Q: What surface does this 91-residue minibinder cover on its target, a 3'-5' exonuclease domain-containing protein from Nelumbo nucifera?

Target: MNNDNISIRHHRKASVKPHRAFTVNFFGNKIRTIVTTNFAVVKKWVYKIRYFYRARRDQLVIGLGVQWPVNDPSQSYTLQLCVGRHCLVLHLFYTRYVPRIFHRFLADGRNTFVGIWNYNDEIKLRKSQQKLLVSRLVDVRCVAAARMDMSLQASMETLAEAILGREGVNKHIEIATSDWGRGFLSKEQVLYACLDAFASSEIGKKLEAWDWTD

Starting binder: MSEEEKEKLLKKIEEVEKIITKMQMKEQDKVDNLFEALRDLVEAIVESEEEKKKYLEKVDDLDDKLSEKVYKFFDKLLDIVDELRKKVKKS

Folding the sequences together gives this model.
Amino acid sequence: MNNDNISIRHHRKASVKPHRAFTVNFFGNKIRTIVTTNFAVVKKWVYKIRYFYRARRDQLVIGLGVQWPVNDPSQSYTLQLCVGRHCLVLHLFYTRYVPRIFHRFLADGRNTFVGIWNYNDEIKLRKSQQKLLVSRLVDVRCVAAARMDMSLQASMETLAEAILGREGVNKHIEIATSDWGRGFLSKEQVLYACLDAFASSEIGKKLEAWDWTD
Amino acid sequence: MSEEEKEKLLKKIEEVEKIITKMQMKEQDKVDNLFEALRDLVEAIVESEEEKKKYLEKVDDLDDKLSEKVYKFFDKLLDIVDELRKKVKKS
Repeated sequence: MNNDNISIRHHRKASVKPHRAFTVNFFGNKIRTIVTTNFAVVKKWVYKIRYFYRARRDQLVIGLGVQWPVNDPSQSYTLQLCVGRHCLVLHLFYTRYVPRIFHRFLADGRNTFVGIWNYNDEIKLRKSQQKLLVSRLVDVRCVAAARMDMSLQASMETLAEAILGREGVNKHIEIATSDWGRGFLSKEQVLYACLDAFASSEIGKKLEAWDWTD
Repeated sequence: MSEEEKEKLLKKIEEVEKIITKMQMKEQDKVDNLFEALRDLVEAIVESEEEKKKYLEKVDDLDDKLSEKVYKFFDKLLDIVDELRKKVKKS
């Protein structure tokens, strides 16, 4: 089920080992999405983020989401991160290790990582082979409830409509429960991961989540 | 200090900050080029997949260590810039 305002394009020429490149369109926003398991690609992505977003380093809002197959819910198989129009989809299950700058990026208390229904994400990331620690993970449902008197049961679709003015932002259950352990993520899985992280980041920015205290 | 002097100094600080970040990017590109070339050599020379994985892990570890040193060096320079900015704003 497609929203005409949400689409994905695979860049086959730019998709050379060790990564795959996509552009996700979200209501005219072009999100450069990299899917990888590669140490050097992850390192370069983090350096790019720190370079482009240095001016906002004390108020950086990063969309964070995780996925796993139904038959192994104990750990995260993918980690998606979105800062502005840059998205990384790291296939953790097939990743040996990540660079120290990535660990430091996740552990940096100046970074506000945001998501929706994300309580278990922190635990699943710690249980990954890489033992990833995220120092500041915020559920934007809590922020929206406090600052906009919205329901704690709000869906991504409800939050995107109320906060971003974007209708039809639906996270499809068929993709959510798909096989995230497959060797190459489908375009639909990449779109899902990117949408989850990007929408969360945009909602978090609108809510000014960087100054949120639990 | 006058507000005009503060503005001129803040502009100079911004210019130095841009030089530092641009230089950091260039130095990290050199590190990246080195390790890309080294990985290419491992792929071309080492035939055993098991041995290749051992070399690539060692190369990745060295890449991480050198990249970390580059990052920390420029981060220290940026810390100084941040401290100077605070001093000008307080004066």

A: Two binder helices cover a patch of helices and loops where the target's aromatic F39, Y47, Y51 and Y97 lie among positively charged residues such as K43, R54, R100 and R104. All structures and binding outcomes here are computed, not measured. Each design is compared with the template, meaning the best so far.

Q: Is the M25L, Q28R, D64Y, S67Q design a weaker or stronger partner for the target?

A: Much weaker, by prediction, with no reliable pose. In the template, M25 and Q28 on helix 1 touch target Y51 and Y47. On helix 2, D64 pairs with target R100, and S67 hydrogen-bonds to target K43. Removing an acid and adding arginine may suit this positive surface poorly.

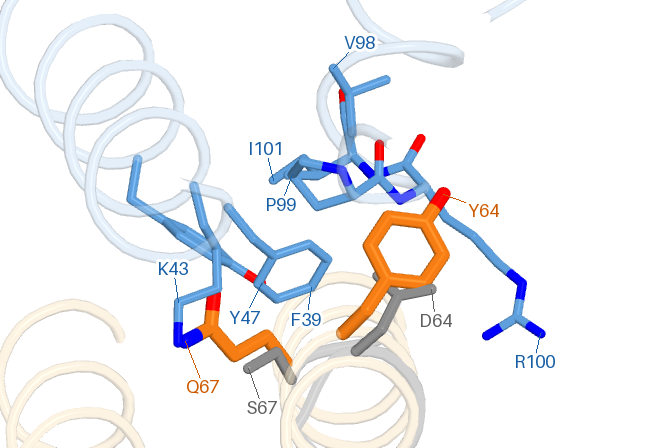
D64Y and S67Q overlaid on the template's pose near target K43, Y47 and R100, with old side chains gray, new ones orange and target residues blue. Each close-up shows one of several predicted models, with close polar atoms joined by dashes; the description keeps to bonds found in a majority of the models.

Q: True or false: Q28D, R39M, E68Y and L78P together strengthen binding.

A: False; predicted binding gets weaker, and the pose is uncertain. Binder R39 only grazes the target, but E68 pairs with target R104 and L78 rests on target R54. Tyrosine removes a charge, and proline may distort helix 2.

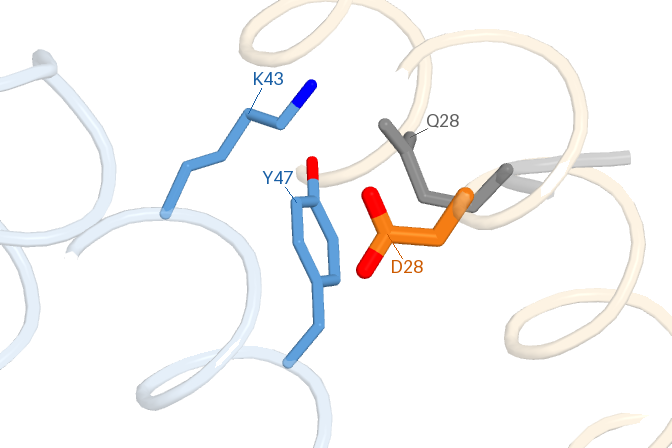
Q28D overlaid on the template's pose beside target K43 and Y47.

Q: L56I with D63P: good idea or bad idea for binding?

A: Bad idea; modelled binding drops sharply, leaving no clear pose. L56 makes little contact, whereas D63 touches target F39 and pairs with target K43. Proline lacks a backbone amide hydrogen and probably disrupts helix 2.

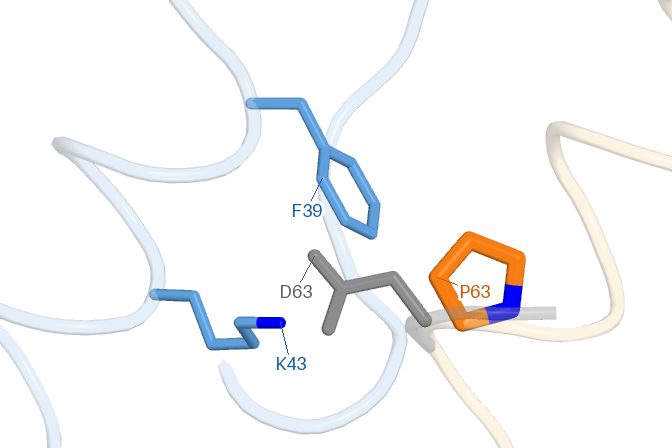
D63P beside target F39 and K43.

Q: Is D82Q expected to enhance or reduce affinity?

A: It is expected to do neither, so D82 stays. This helix 2 position trades salt bridges with target R54 and R57 for a hydrogen bond to target D58, suggesting its charge is dispensable.

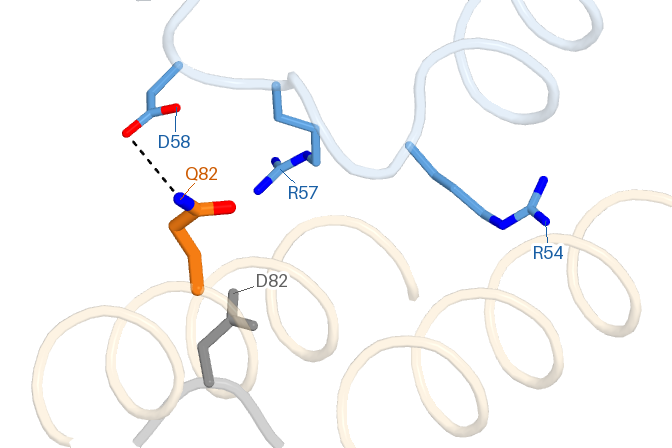
D82Q with target R54, R57 and D58.

Q: Is the D64P design a poorer binder than the template?

A: Yes, it is predicted to be far poorer, without a dependable pose. D64 nestles against target F39 and P99 and holds both the backbone and side chain of target R100. Proline cannot reproduce those polar contacts and may also bend the helix.

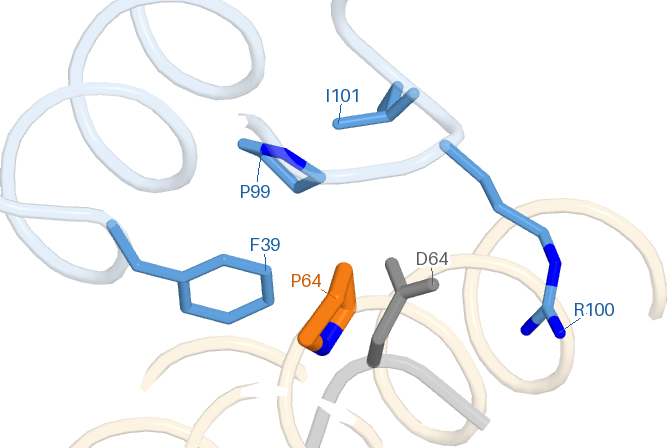
D64P overlaid on the template's pose near target F39, P99 and R100.

Q: Consider Q28N, D63N, E68F and R85E. Do they raise, lower or preserve binding?

A: They lower predicted binding greatly, and the pose is unresolved. Binder R85 has no steady contact to lose, but D63 and E68 pair with target K43 and R104. Neutralizing both acids is a plausible cause.

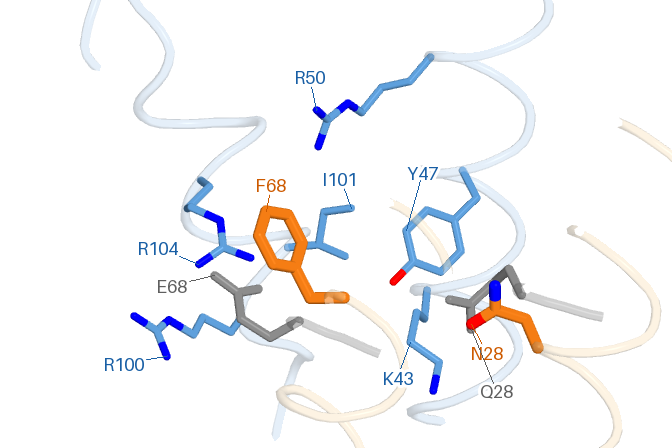
E68F and Q28N with target K43, Y47 and R104.

Q: Do D32Q, D63Q, Y71Q and R85Q make a weaker or stronger partner?

A: Weaker, the prediction suggests, with no trustworthy pose. D32 on helix 1 and D63 both pair with target K43, while Y71 on helix 2 lies against target Y47, R50 and I101. Glutamine supplies neither charge nor a ring, though the individual effects cannot be separated.

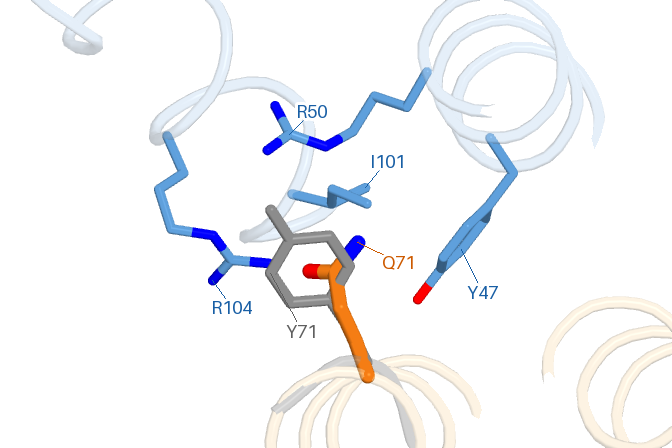
Y71Q overlaid on the template's pose among target Y47, R50 and I101.

Q: True or false: D32N, D60G, D64E and L78Y strengthen binding.

A: False; computed binding is essentially unchanged, and the template stays. In a shifted pose, N32 hydrogen-bonds to target K43, E64 holds the backbone of target R100 and I101, and Y78 still meets target R54. G60 gives up most contact and E68 loses its salt bridge, but new bridges from binder D29 and D61 may compensate.

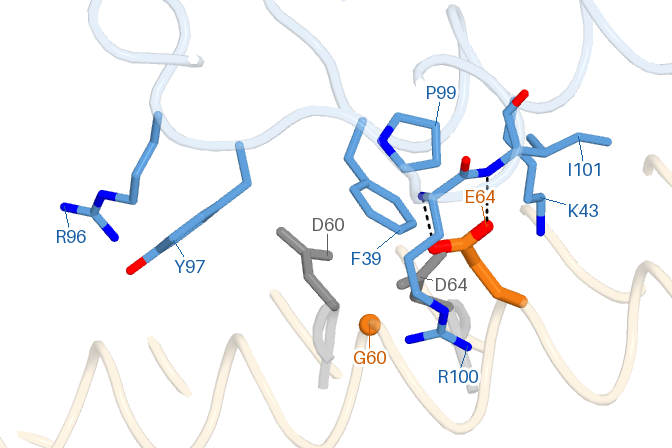
D64E and D60G near target F39, Y97, R100 and I101.

Q: E68V: good idea or bad idea?

A: Bad idea; predicted binding falls steeply, and no convincing pose emerges. Valine cannot keep the salt bridge to target R104, and its branched side chain is less favorable in a helix. Both may matter.

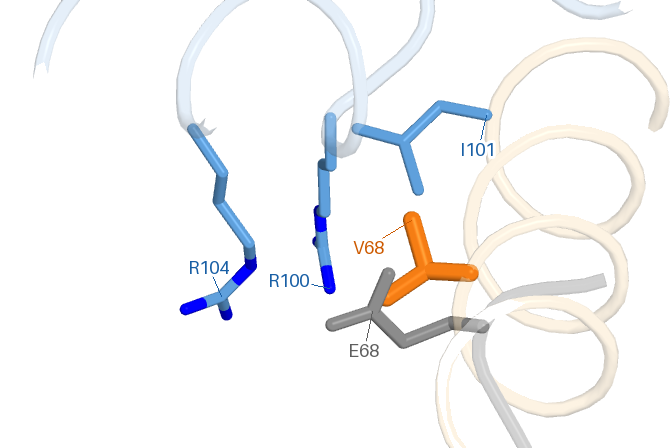
E68V beside target R100, I101 and R104.

Q: Is D75E expected to be affinity-enhancing or affinity-reducing?

A: Expected to be enhancing, and it joins the template. D75 on helix 2 has no steady partner, whereas glutamate, one carbon longer, forms a salt bridge with target R57. That apparently outweighs the lost hydrogen bond from Y71 to target R50.

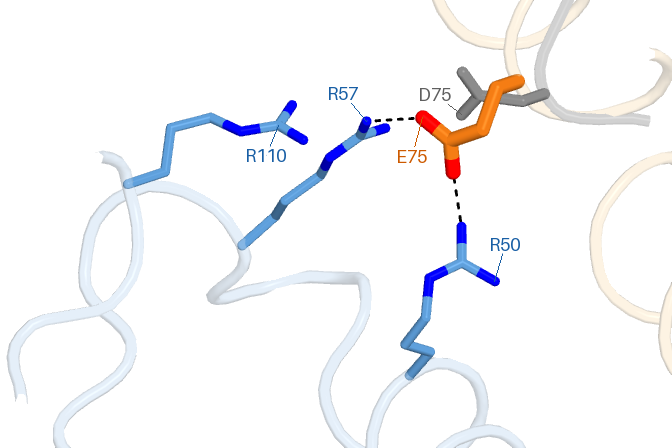
D75E with target R50, R57 and R110.

Q: Is the E68D design a poorer binder than this template?

A: No, it is predicted to be better, and is carried forward. The shorter acid keeps the bridge to target R104 and also lies against target R100. Elsewhere, K72 meets target R104 and D79 pairs with target R57, suggesting a closer fit.

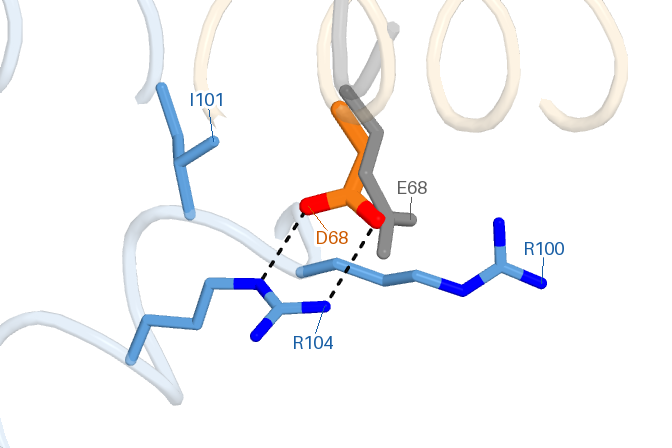
E68D beside target R100, I101 and R104.

Q: Consider Q24E, D63I, S67E and D79N. Do they raise, lower or preserve binding?

A: They lower modelled binding sharply, leaving the pose in doubt. Q24 touches target Y47, D63 pairs with target K43, and D79 with target R57 and R110. Those bridges become impossible, and glutamate may crowd the space S67 occupies by target K43 and Y47.

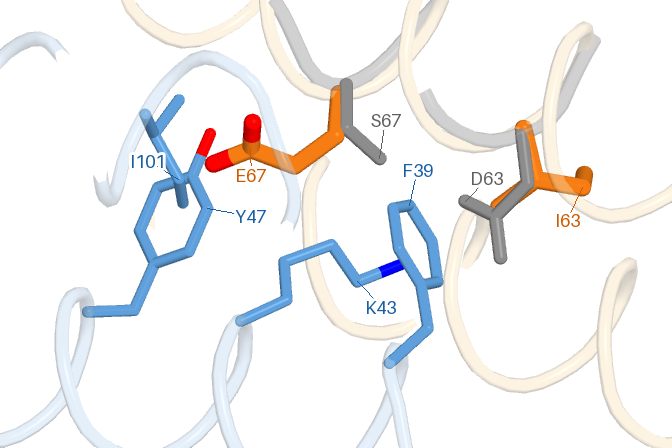
S67E and D63I overlaid on the template's pose near target F39, K43 and Y47.

Q: Is the Q24F, E57T design a weaker or stronger partner?

A: Much stronger, by prediction, and it becomes the template. The pose shifts, and F24 on helix 1 lies on target Y51, whereas glutamine touches target Y47. On helix 2, T57 gives up the bridge to target R96 and only brushes target R100. Aromatic packing may help, but neither substitution is tested alone.

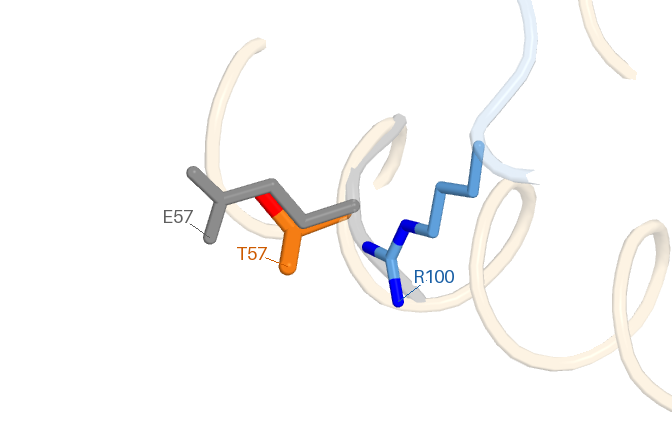
E57T near target R100, with the old binder overlaid on the new pose.

Q: True or false: D60Y strengthens binding.

A: False; predicted binding holds steady, so D60 stays. Here the aspartate hardly reaches the target, while tyrosine covers target F39 and Y97. Contacts lost elsewhere, including a bridge from D64 to target R104, may offset that.

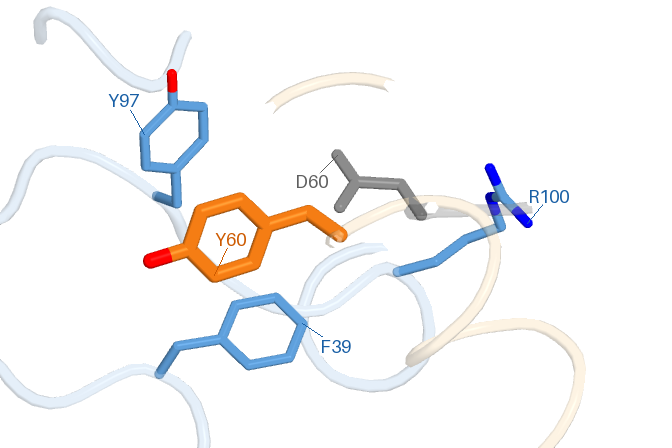
D60Y with target F39, Y97 and R100.

Q: T21A, M25F, D60Y and D63W: good idea or bad idea?

A: Good idea; predicted affinity rises, and all four enter the template. The pose shifts again. A21 touches target Y51 without threonine's hydrogen bonds, and position 25 moves from target F52 to Y47 and K48. Y60 covers target F39 and Y97, while W63 exchanges a bridge to target K43 for contact with target F39. The rings plausibly suit this aromatic surface, though none earns sole credit.

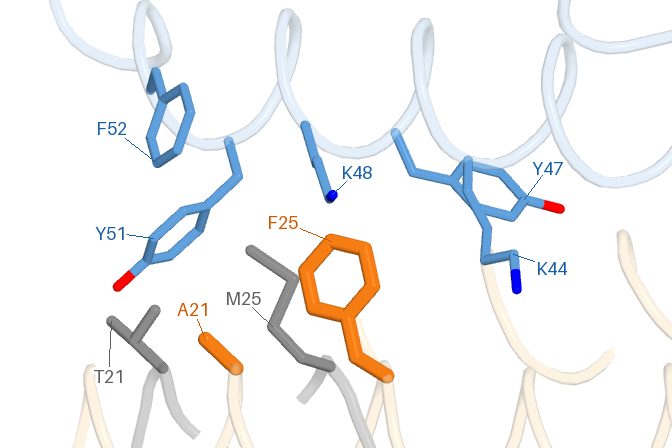
M25F and T21A near target Y47, K48, Y51 and F52.

Q: Are Q28S, D64F, D68T and E75M expected to enhance or reduce affinity?

A: Expected to reduce it greatly. S28 keeps a hydrogen bond to target K43, but F64 merely leans on target R100 and R104, while T68 and M75 make scant contact. The replaced acids' salt bridges to target R100, R104, R54 and R57 disappear, which probably explains the drop.

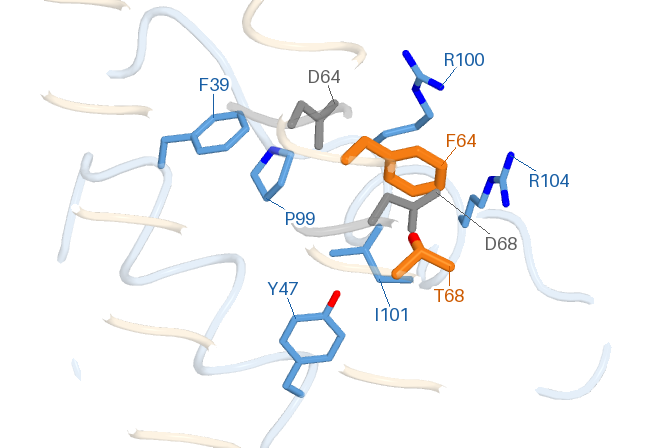
D64F and D68T near target Y47, R100 and R104.

Q: Is the E17Y design a poorer binder than the template?

A: No, it is predicted to be equivalent, so E17 stays. This helix 1 position swaps packing against target Y51 for a backbone hydrogen bond with the same residue, apparently an even trade.

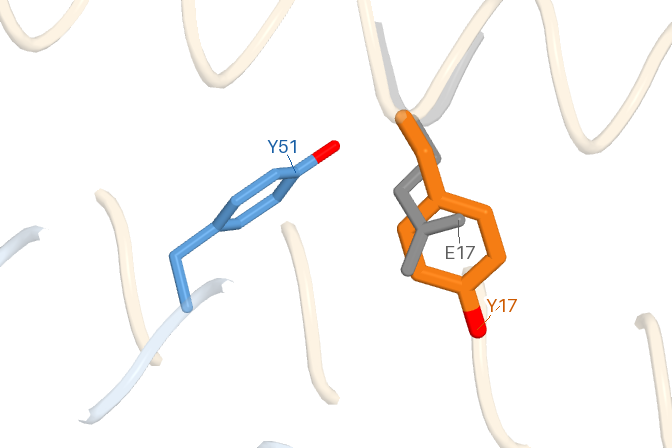
E17Y beside target Y51.

Q: Consider E17A, D32E, L56K and D68P. Do they raise, lower or preserve binding?

A: They lower computed binding greatly, with no settled pose. E17 touches target Y51, D32 pairs with target K43 and K44, and L56 skims target Y97. D68P is a likely contributor, since it removes the acid facing target R104 and may kink helix 2.

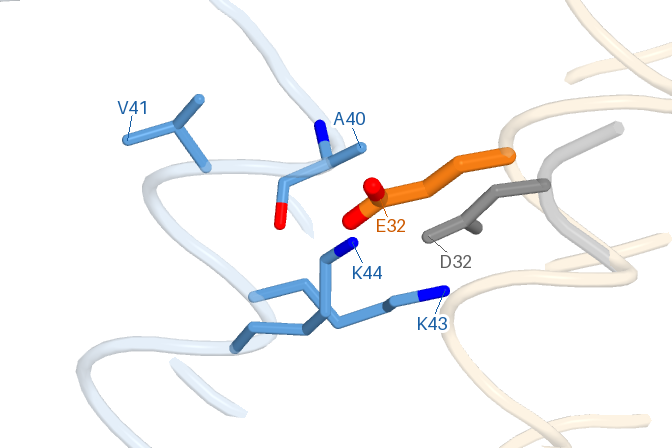
D32E overlaid on the template's pose near target K43 and K44.

Q: Which design is best overall?

A: The one carrying T21A, Q24F, M25F, E57T, D60Y, D63W, E68D and D75E. It is predicted to bind far better than the start, with a confidently modelled interface.

Final binder: MSEEEKEKLLKKIEEVEKIIAKMFFKEQDKVDNLFEALRDLVEAIVESEEEKKKYLTKVYDLWDKLSDKVYKFFEKLLDIVDELRKKVKKS

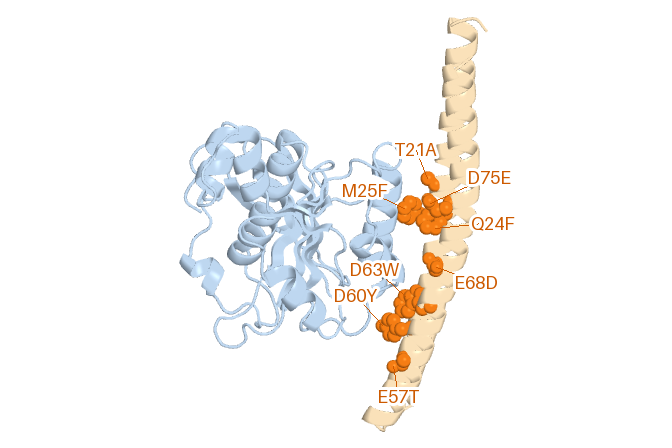
The final complex, with the target pale blue, the binder pale orange and side chains that differ from the start as orange spheres.

Q: What does this target want from a binder?

A: The predictions favor well-placed acids, especially D64 against target R100 and D68 against target R104. Length matters: aspartate does better at binder position 68, and glutamate at 75, where it reaches target R54 and R57. On helix 1, D29 and D32 pair with target K44, and D32 also with target K43.

They also favor aromatic side chains, with F24, F25 and Y71 around target Y47, and Y60 and W63 over target F39, although that support comes from grouped substitutions. They disfavor proline in helix 2, uncharged residues at binder positions 64 and 68, and possibly anything much larger than serine at 67.